The target is a phage repressor from Aurantimonas sp. 22II-16-19i, possibly a single domain of it.

Target sequence: MDVQASAGSGRIAHSETVDAFVAFQEAFLRSIGVNPAFGTILPVSGDSMYPTLSDQDQVLIDTSIDHVVDNALYAVVYSDLVLVKRVQLMRDGSIILSSDNKSAGYVDERVEPHELPSLHIVGRVKAHLRYM

Starting nanobody, numbered sequentially along the chain: QVQLQESGGGLVQAGGSLRLSCAASGTLSSLEWVGWYRQAPGKERELVAGIYSSGSTYYADSVKSRFTISRDNAKNTVYLQMNSLKPEDTAVYYCAALRFTKTFELYWGQGTQVTVSS

Predicted structure:
């Protein structure tokens, strides 16, 4: 996937495919439960998921999801923006898209049931890589 | 495709009871969340009760302790038991369901009238 995720900034960007240095070996992907055919890499921009994710982290996305795990981390498309958010399932059928960075004033986004068709789950974040 | 069909509405005296049914085509267990909404004349549609496939439930304050939502996956049906009915419960009742794949698919029934006479 050649798109860049914006963790709280709302920016959509395209990037060139990065060479084999960020590729995962098949055995590693299977060890974390990801079928290699459905794994993809997405860069993180911004700090809305700090300390879980940092700016310029790379995240591995499993695009083969068939359900949403409550309180798990997802790459989503909402309002034409690609975002990395924690997805919380509320009893009234709404969904909260929340930022893990609570100290920086990011506001949770409540998506009501009638608005949910505008939310698209790209995949579940399964791993991250940080340049050292 | 999921189709929802409500039944069980009607006319009832205040203090009475009704049980609404929402029958789903397809497997009910594939529906993440099912809710009952109601719409009274001149008012916006409001959520009354909801239930997840896990069994976790929601009730609006106006119906707590009087209404009970339940699901029977074997019959592909969600029920709303309405007790101690009041005239202000008069409305068209709709069931709605969310099916998750990679998007959230929202399905609505056609509605069933509930009229509570004083």
């Amino acid at each position: 996937m050649d798109v860049q995720a914006s963790a709280g900034s709302g920016r959509i960007a395209h990037s060139e495919t990065v060479d084999a240095f960020v590729a995962f070996q098949e055995a590693f992907l299977r060890s974390i439960g990801v079928n290699p055919a459905f794994g993809t890499i997405l860069p993180v921009s911004g700090d809305s998921m700090y300390p879980t994710l940092s700016d310029q982290d790379q995240v591995l996305i499993d695009t083969s999801i068939d359900h949403v795990v409550d309180n798990a981390l997802y790459a989503v498309v909402y309002s034409d923006l690609v975002l990395v958010k924690r997805v919380q399932l509320m009893r009234d059928g709404s969904i909260i898209l929340s930022s893990d960075n609570k100290s920086a004033g990011y506001v949770d986004e409540r998506v009501e049931p009638h608005e949910l068709p505008s939310l698209h789950i790209v995949g579940r974040v399964k791993a991250h890589l940080r340049y050292m | 495709q999921v189709q929802l069909q409500e039944s069980g509405g009607g006319l009832v005296q205040a203090g009475g009871s009704l049980r609404l049914s929402c029958a789903a085509s397809g497997t009910l267990s594939s529906l993440e969340w099912v809710g009952w909404y109601r719409q009274a004349p001149g008012k916006e549609r409001e959520l009354v009760a909801g239930i997840y496939s896990s069994g976790s439930t929601y009730y609006a304050d106006s119906v707590k302790s009087r209404f009970t939502i339940s699901r029977d996956n074997a019959k592909n049906t969600v029920y709303l038991q309405m007790n101690s009915l009041k005239p202000e419960d008069t409305a068209v009742y709709y069931c709605a369901a969310l099916r998750f794949t990679k998007t959230f698919e929202l399905y609505w029934g056609q509605g069933t009238q509930v009229t509570v006479s004083s």

All structures and shifts in binding described here were predicted, not measured.

## Mutant 1: positions 52 and 103

Status of p.Tyr52Leu/p.Thr103Tyr: predicted affinity improved over the starting design. In CDR2, Tyr52 had touched the target's Met90 and Arg91 and hydrogen-bonded to the Met90 backbone. Leucine gave up that bond but also reached Leu89, a plausible nonpolar partner. In CDR3, Tyr103 lay against target His120, as threonine had. Neither change could be credited alone, and both entered the incumbent.

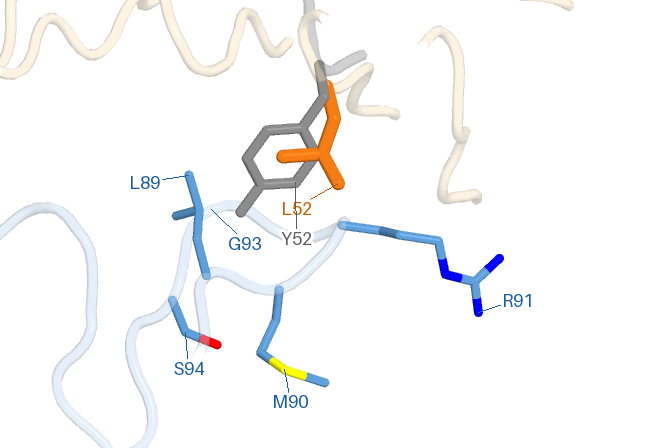
Position 52 in p.Tyr52Leu, with the old side chain gray, the new one orange, and target residues including Leu89, Met90 and Arg91 blue. Here and below, any dashes link polar atoms that lie close in one sampled model; only those that persist from model to model count as bonds in the text.

## Mutant 2: positions 50 and 52

The verdict on p.Gly50Asp/p.Leu52Asn was greatly reduced predicted binding. No reliable complex emerged, so the new contacts were unknown. In the incumbent's CDR2, Gly50 only grazed target Arg91, while Leu52 covered Leu89 through Arg91. Aspartate may have crowded a tight space, or asparagine may have suited the nonpolar Leu89 poorly.

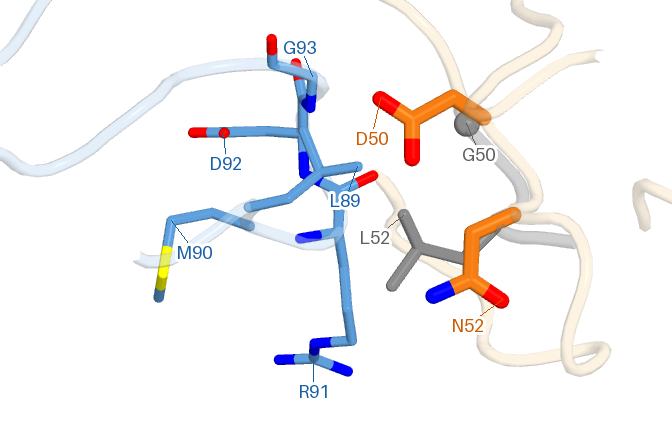
The changes p.Gly50Asp/p.Leu52Asn, overlaid on the earlier pose beside target residues Leu89 through Gly93.

## Mutant 3: positions 52 and 100

After p.Leu52Tyr/p.Phe100Tyr, the binder was expected to bind far more loosely. The mutant restored the original CDR2 tyrosine and added a hydroxyl to the CDR3 ring that rested on target Val68. It could not be placed on the target with confidence. Since the starting design had accommodated Tyr52, a simple clash there was an unconvincing explanation, and the cause remained open.

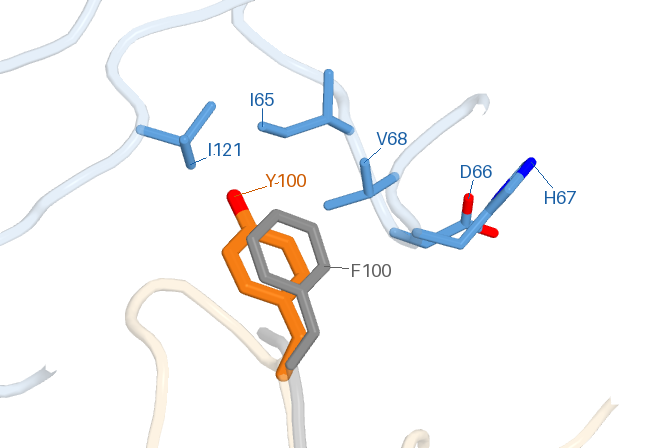
The change p.Phe100Tyr, superimposed on the earlier pose near target Ile65 through Val68 and Ile121.

## Mutant 4: positions 52 and 58

Carrying p.Leu52Phe/p.Tyr58Gln, the modelled complex appeared much less stable than the incumbent. Again the binding geometry was uncertain. Leu52 had lain along the target's Leu89, Met90 and Arg91, and Tyr58, also in CDR2, against Arg91 and Asp92. Glutamine removed a flat surface of the kind that often supports arginine, though the bulkier Phe52 could equally have been responsible.

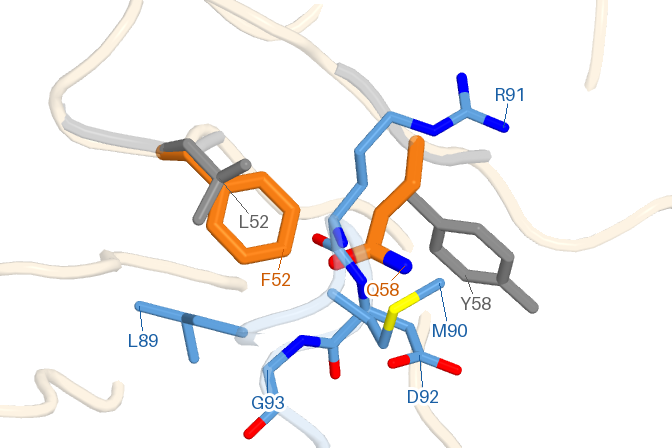
The changes p.Leu52Phe/p.Tyr58Gln, set onto the earlier pose beside target Leu89 through Gly93.

## Mutant 5: position 102

Status of p.Lys102Gly: predicted affinity improved greatly over the incumbent. The backbone of this CDR3 residue had hydrogen-bonded to the backbone of target Ile121, and with glycine it paired with Ile65 instead. Elsewhere, binder Glu32 gained contact with Val68, including a hydrogen bond to its backbone, and binder Leu106 reached His114. The binder's Tyr103 left His120, and its Phe104 left Leu119.

Glycine permits backbone angles that other residues disfavor, so the loop may have settled more comfortably. This single change was carried forward.

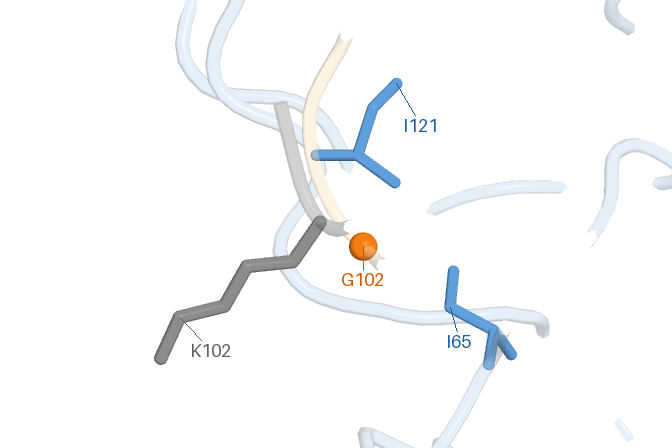
The change p.Lys102Gly, shown with target Ile65 and Ile121.

## Mutant 6: position 106

The verdict on p.Leu106Val was sharply reduced predicted binding. Leu106, late in CDR3, had met His114 in a target helix. The shorter valine touched Pro117 instead, and binder Gly102 switched its backbone bond from Ile65 to Ile121. With only one change made, the result suggested that nonpolar character was insufficient here and that leucine's reach or shape mattered.

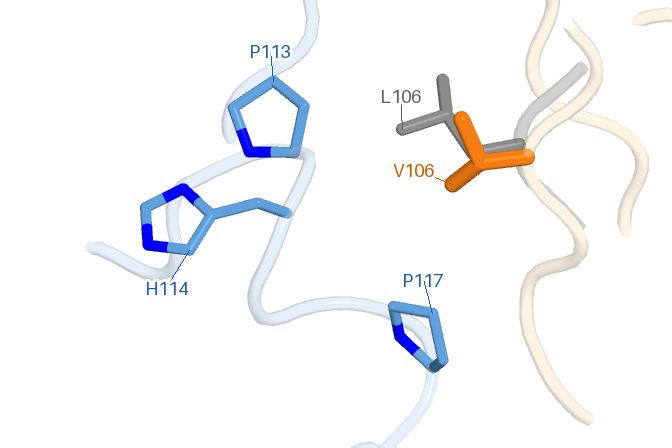
The change p.Leu106Val beside target Pro113, His114 and Pro117.

## Mutant 7: positions 100 and 106

After p.Phe100Trp/p.Leu106Glu, the binder was predicted to bind much more weakly. Trp100 kept phenylalanine's partners in the target loops, Ile65 through Val68 and Ile121. Glu106, however, lost target His114 and merely brushed Pro113, while binder Gly102 traded its bond with Ile65 for one with His120. Given the valine result, losing Leu106 was the likelier cause, although tryptophan was not tested alone.

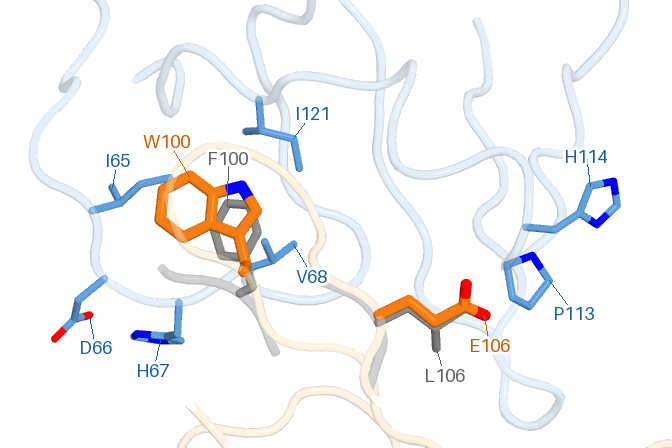
The changes p.Phe100Trp/p.Leu106Glu with target Ile65 through Val68, Pro113, His114 and Ile121.

## Mutant 8: positions 101 and 104

Carrying p.Thr101Tyr/p.Phe104Thr, the predicted complex appeared far less stable than the incumbent. In CDR3, Phe104 had sat among the target's nonpolar Val68, Ile95 and Leu116. Threonine lost Val68 and Ile95 but hydrogen-bonded to the backbones of Leu116 and Leu119. Tyr101 pressed against target Asp66, which Thr101 had hardly reached, and binder Phe100 withdrew from Ile65, Asp66 and His67. The new bonds apparently could not repay the lost nonpolar contact.

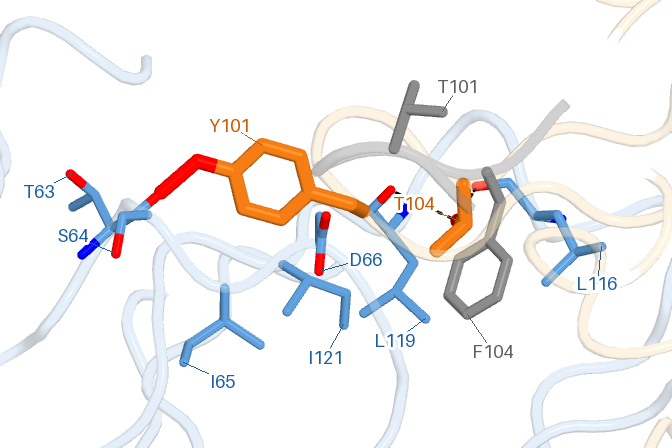
The changes p.Thr101Tyr/p.Phe104Thr near target residues including Asp66, Leu116, Leu119 and Ile121.

## Mutant 9: positions 57 and 100

Status of p.Thr57Asp/p.Phe100Val: predicted affinity diminished versus the incumbent. Asp57 in CDR2 retained the hydrogen bond to target Arg91, which used the binder's backbone and so needed no particular side chain. Val100 kept only Val68 from the broad target patch that phenylalanine had covered, and binder Leu106 lost His114. The smaller footprint was a plausible cause, but the added charge could not be excluded.

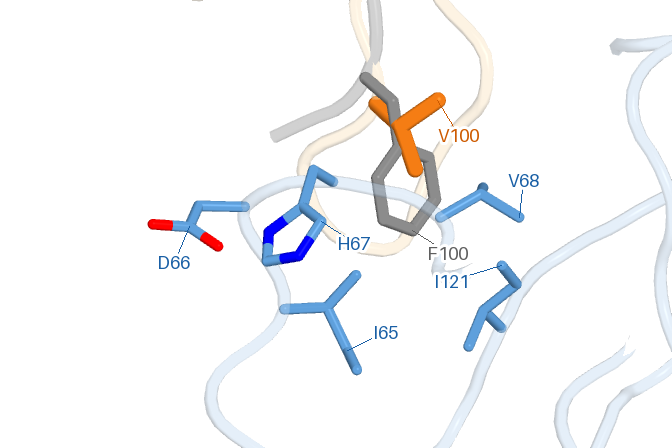
The change p.Phe100Val beside target Ile65 through Val68 and Ile121.

## Mutant 10: positions 101 and 104

The verdict on p.Thr101Asn/p.Phe104Thr was a large reduction in predicted binding. Asn101 made no lasting contact, where threonine had skimmed target Ile65 and Asp66. Thr104 again bonded to the backbones of target Leu116 and Leu119 while abandoning Val68 and Ile95, and binder Leu98 lost Leu116. Very different residues at position 101 had now accompanied similar losses, pointing toward the shared removal of Phe104.

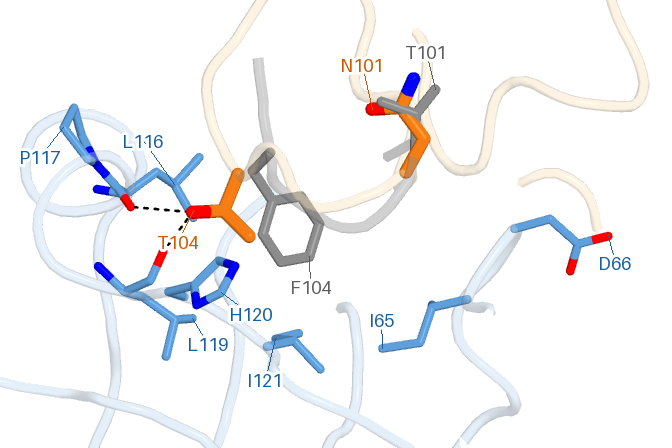
The changes p.Thr101Asn/p.Phe104Thr with target Ile65, Asp66, Leu116, Leu119 and Ile121 among the residues drawn.

## Mutant 11: positions 52 and 101

After p.Leu52Val/p.Thr101Ile, the binder was expected to bind more loosely. Val52 still touched target Leu89 but no longer reached Met90 or Arg91. Ile101, like threonine, stayed at the fringe of target Ile65 and Asp66. The contacts therefore implicated the shortened side chain at position 52, without isolating it.

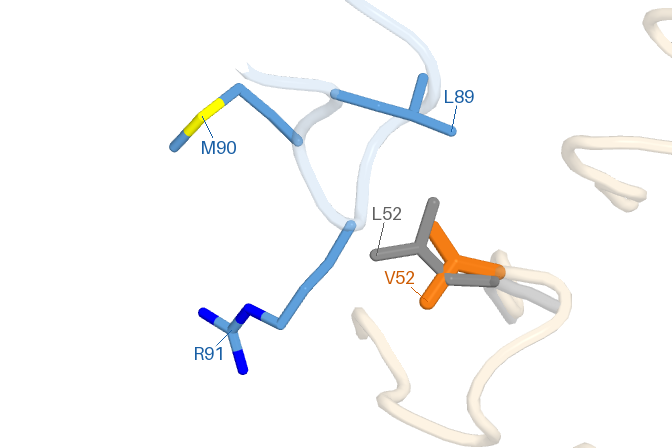
The change p.Leu52Val beside target Leu89, Met90 and Arg91.

## Mutant 12: positions 52 and 104

Carrying p.Leu52Thr/p.Phe104Trp, the computed complex appeared less stable than the incumbent. Thr52 lost target Leu89 and only grazed Met90 and Arg91. Trp104 preserved the contacts with target Val68, Ile95 and Leu116, but binder Glu32 detached from Val68 and Gly102 lost its bond to Ile65. Threonine, like valine, seemed too short at position 52, though the larger ring may also have displaced its neighbors.

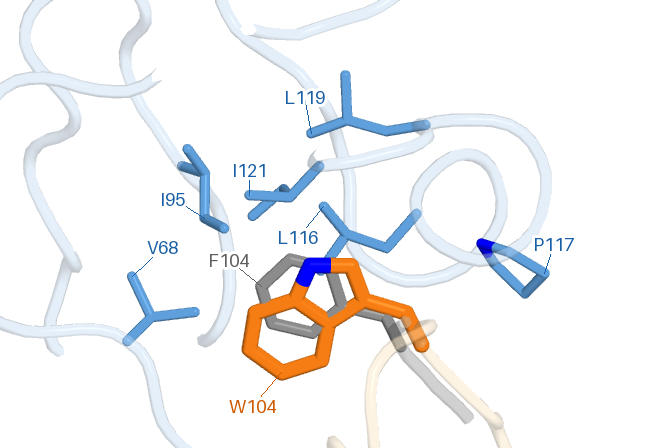
The change p.Phe104Trp among target residues including Val68, Ile95 and Leu116.

## Mutant 13: positions 28 and 32

Status of p.Leu28Ile/p.Glu32Met: predicted affinity improved over the incumbent. Both changes lay in CDR1, where position 28 had no consistent target contact before or after. Met32 gave up glutamate's contact and hydrogen bond with target Val68 and lay against Leu89 instead. Binder Phe104 regained Leu119, while Gly102 lost its bond to Ile65, which was evidently dispensable.

Replacing a charge with a flexible nonpolar chain beside Leu89 probably helped, although an indirect effect of Ile28 remained possible. Both changes joined the incumbent.

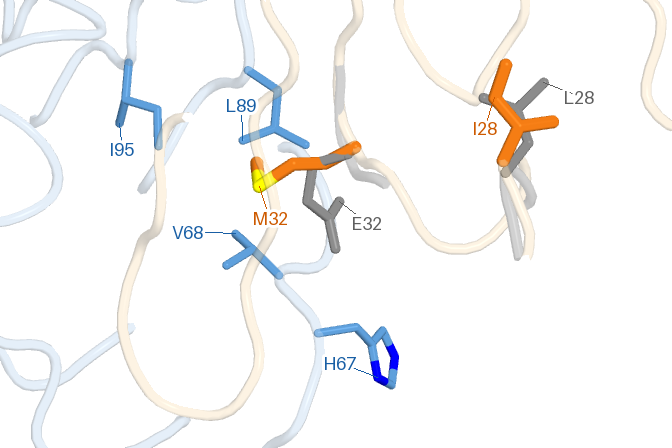
The changes p.Leu28Ile/p.Glu32Met, shown with target His67, Val68, Leu89 and Ile95.

## Mutant 14: position 100

The verdict on p.Phe100Tyr was essentially unchanged predicted binding. Tyrosine covered the same target residues as phenylalanine, Ile65 through Val68 and Ile121, and its hydroxyl brought no evident benefit. The incumbent kept Phe100. This tolerance suggested that the loss in mutant 3 had depended on Tyr52 or on that earlier sequence background.

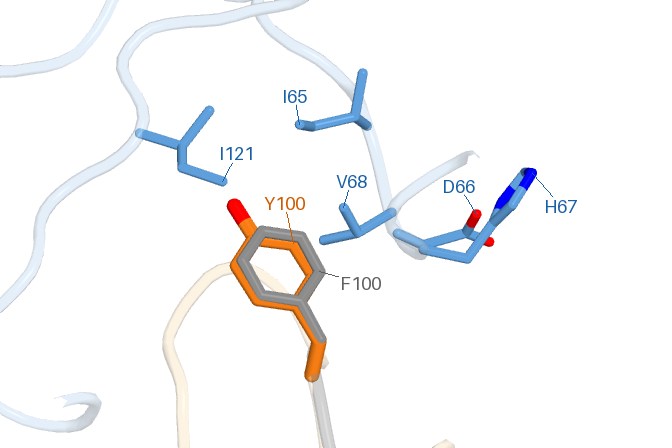
The change p.Phe100Tyr beside target Ile65 through Val68 and Ile121.

## Mutant 15: positions 58 and 100

After p.Tyr58Arg/p.Phe100Met, the binder was predicted to bind far more loosely. No dependable arrangement was found for the complex. The mutant removed the ring lying on target Arg91 and Asp92, along with the ring spanning Ile65 through Val68 and Ile121. Arg58 might have been repelled by Arg91. More generally, both mutants lacking Tyr58 had fared badly, though each carried a second change.

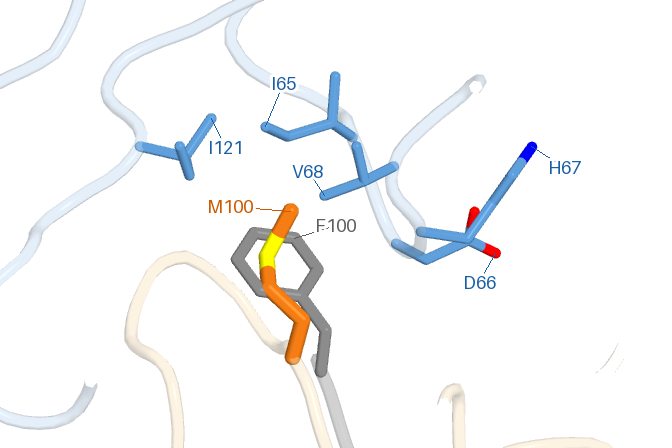
The change p.Phe100Met, overlaid on the earlier pose near target Ile65 through Val68 and Ile121.

## Mutant 16: positions 98 and 100

Carrying p.Leu98Trp/p.Phe100Val, the modelled complex appeared about as stable as the incumbent. In CDR3, Trp98 kept leucine's contact with target Leu116, added Ile95 and hydrogen-bonded to the Gly93 backbone. Val100 retained His67, Val68 and Ile121 but lost Ile65 and Asp66, and binder Met32 moved from Leu89 to His67 and Val68. Gains at position 98 may have offset losses at 100. Neither change was kept.

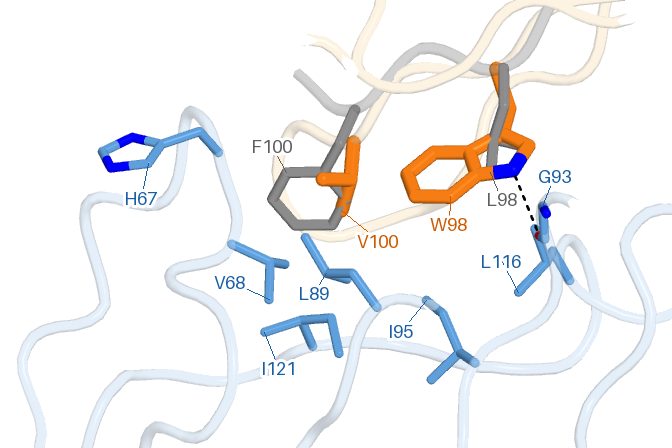
The changes p.Leu98Trp/p.Phe100Val with target His67, Val68, Gly93, Ile95, Leu116 and Ile121 among the residues drawn.

## The resulting design

The best design was mutant 13, carrying p.Leu28Ile/p.Glu32Met/p.Tyr52Leu/p.Lys102Gly/p.Thr103Tyr. It had a confidently modelled interface and was predicted to bind far better than the starting nanobody.

Final sequence: QVQLQESGGGLVQAGGSLRLSCAASGTISSLMWVGWYRQAPGKERELVAGILSSGSTYYADSVKSRFTISRDNAKNTVYLQMNSLKPEDTAVYYCAALRFTGYFELYWGQGTQVTVSS

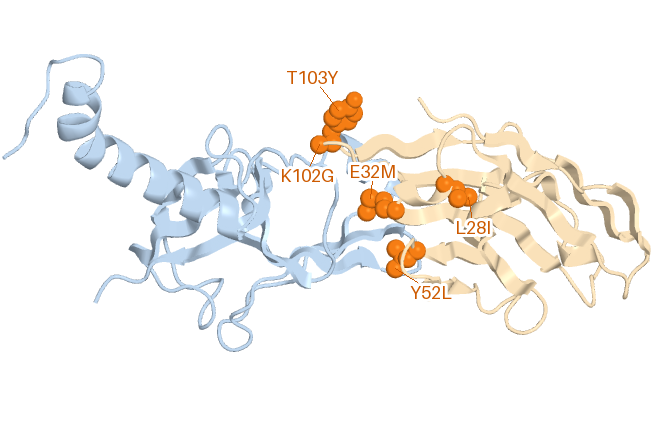
The whole final complex, with the target pale blue, the binder pale orange, and side chains that differ from the start as orange spheres.

Along the target's Leu89 to Gly93 stretch, the predictions favored leucine at binder position 52, tyrosine at 58 and, more tentatively, methionine at 32. Binder Trp33 and Leu47 also contacted this stretch but were never varied, and Thr57 contributed a backbone hydrogen bond.

In CDR3, they favored Phe104 in the nonpolar patch formed by target Val68, Ile95, Leu116, Leu119 and Ile121, and Leu106 against Pro113 and His114. Phenylalanine or tyrosine suited position 100, over the Ile65 to Val68 loop, while valine broke even there only alongside Trp98. Glycine at 102 gave the clearest gain attributable to a single change.

The predictions argued against shortening Leu52 or Leu106, introducing polar or charged residues at either site, and giving up the rings at 58 and 104, although much of that evidence came from paired changes. Overall, they favored well-fitted nonpolar side chains and a flexible CDR3 backbone over additional hydrogen bonds.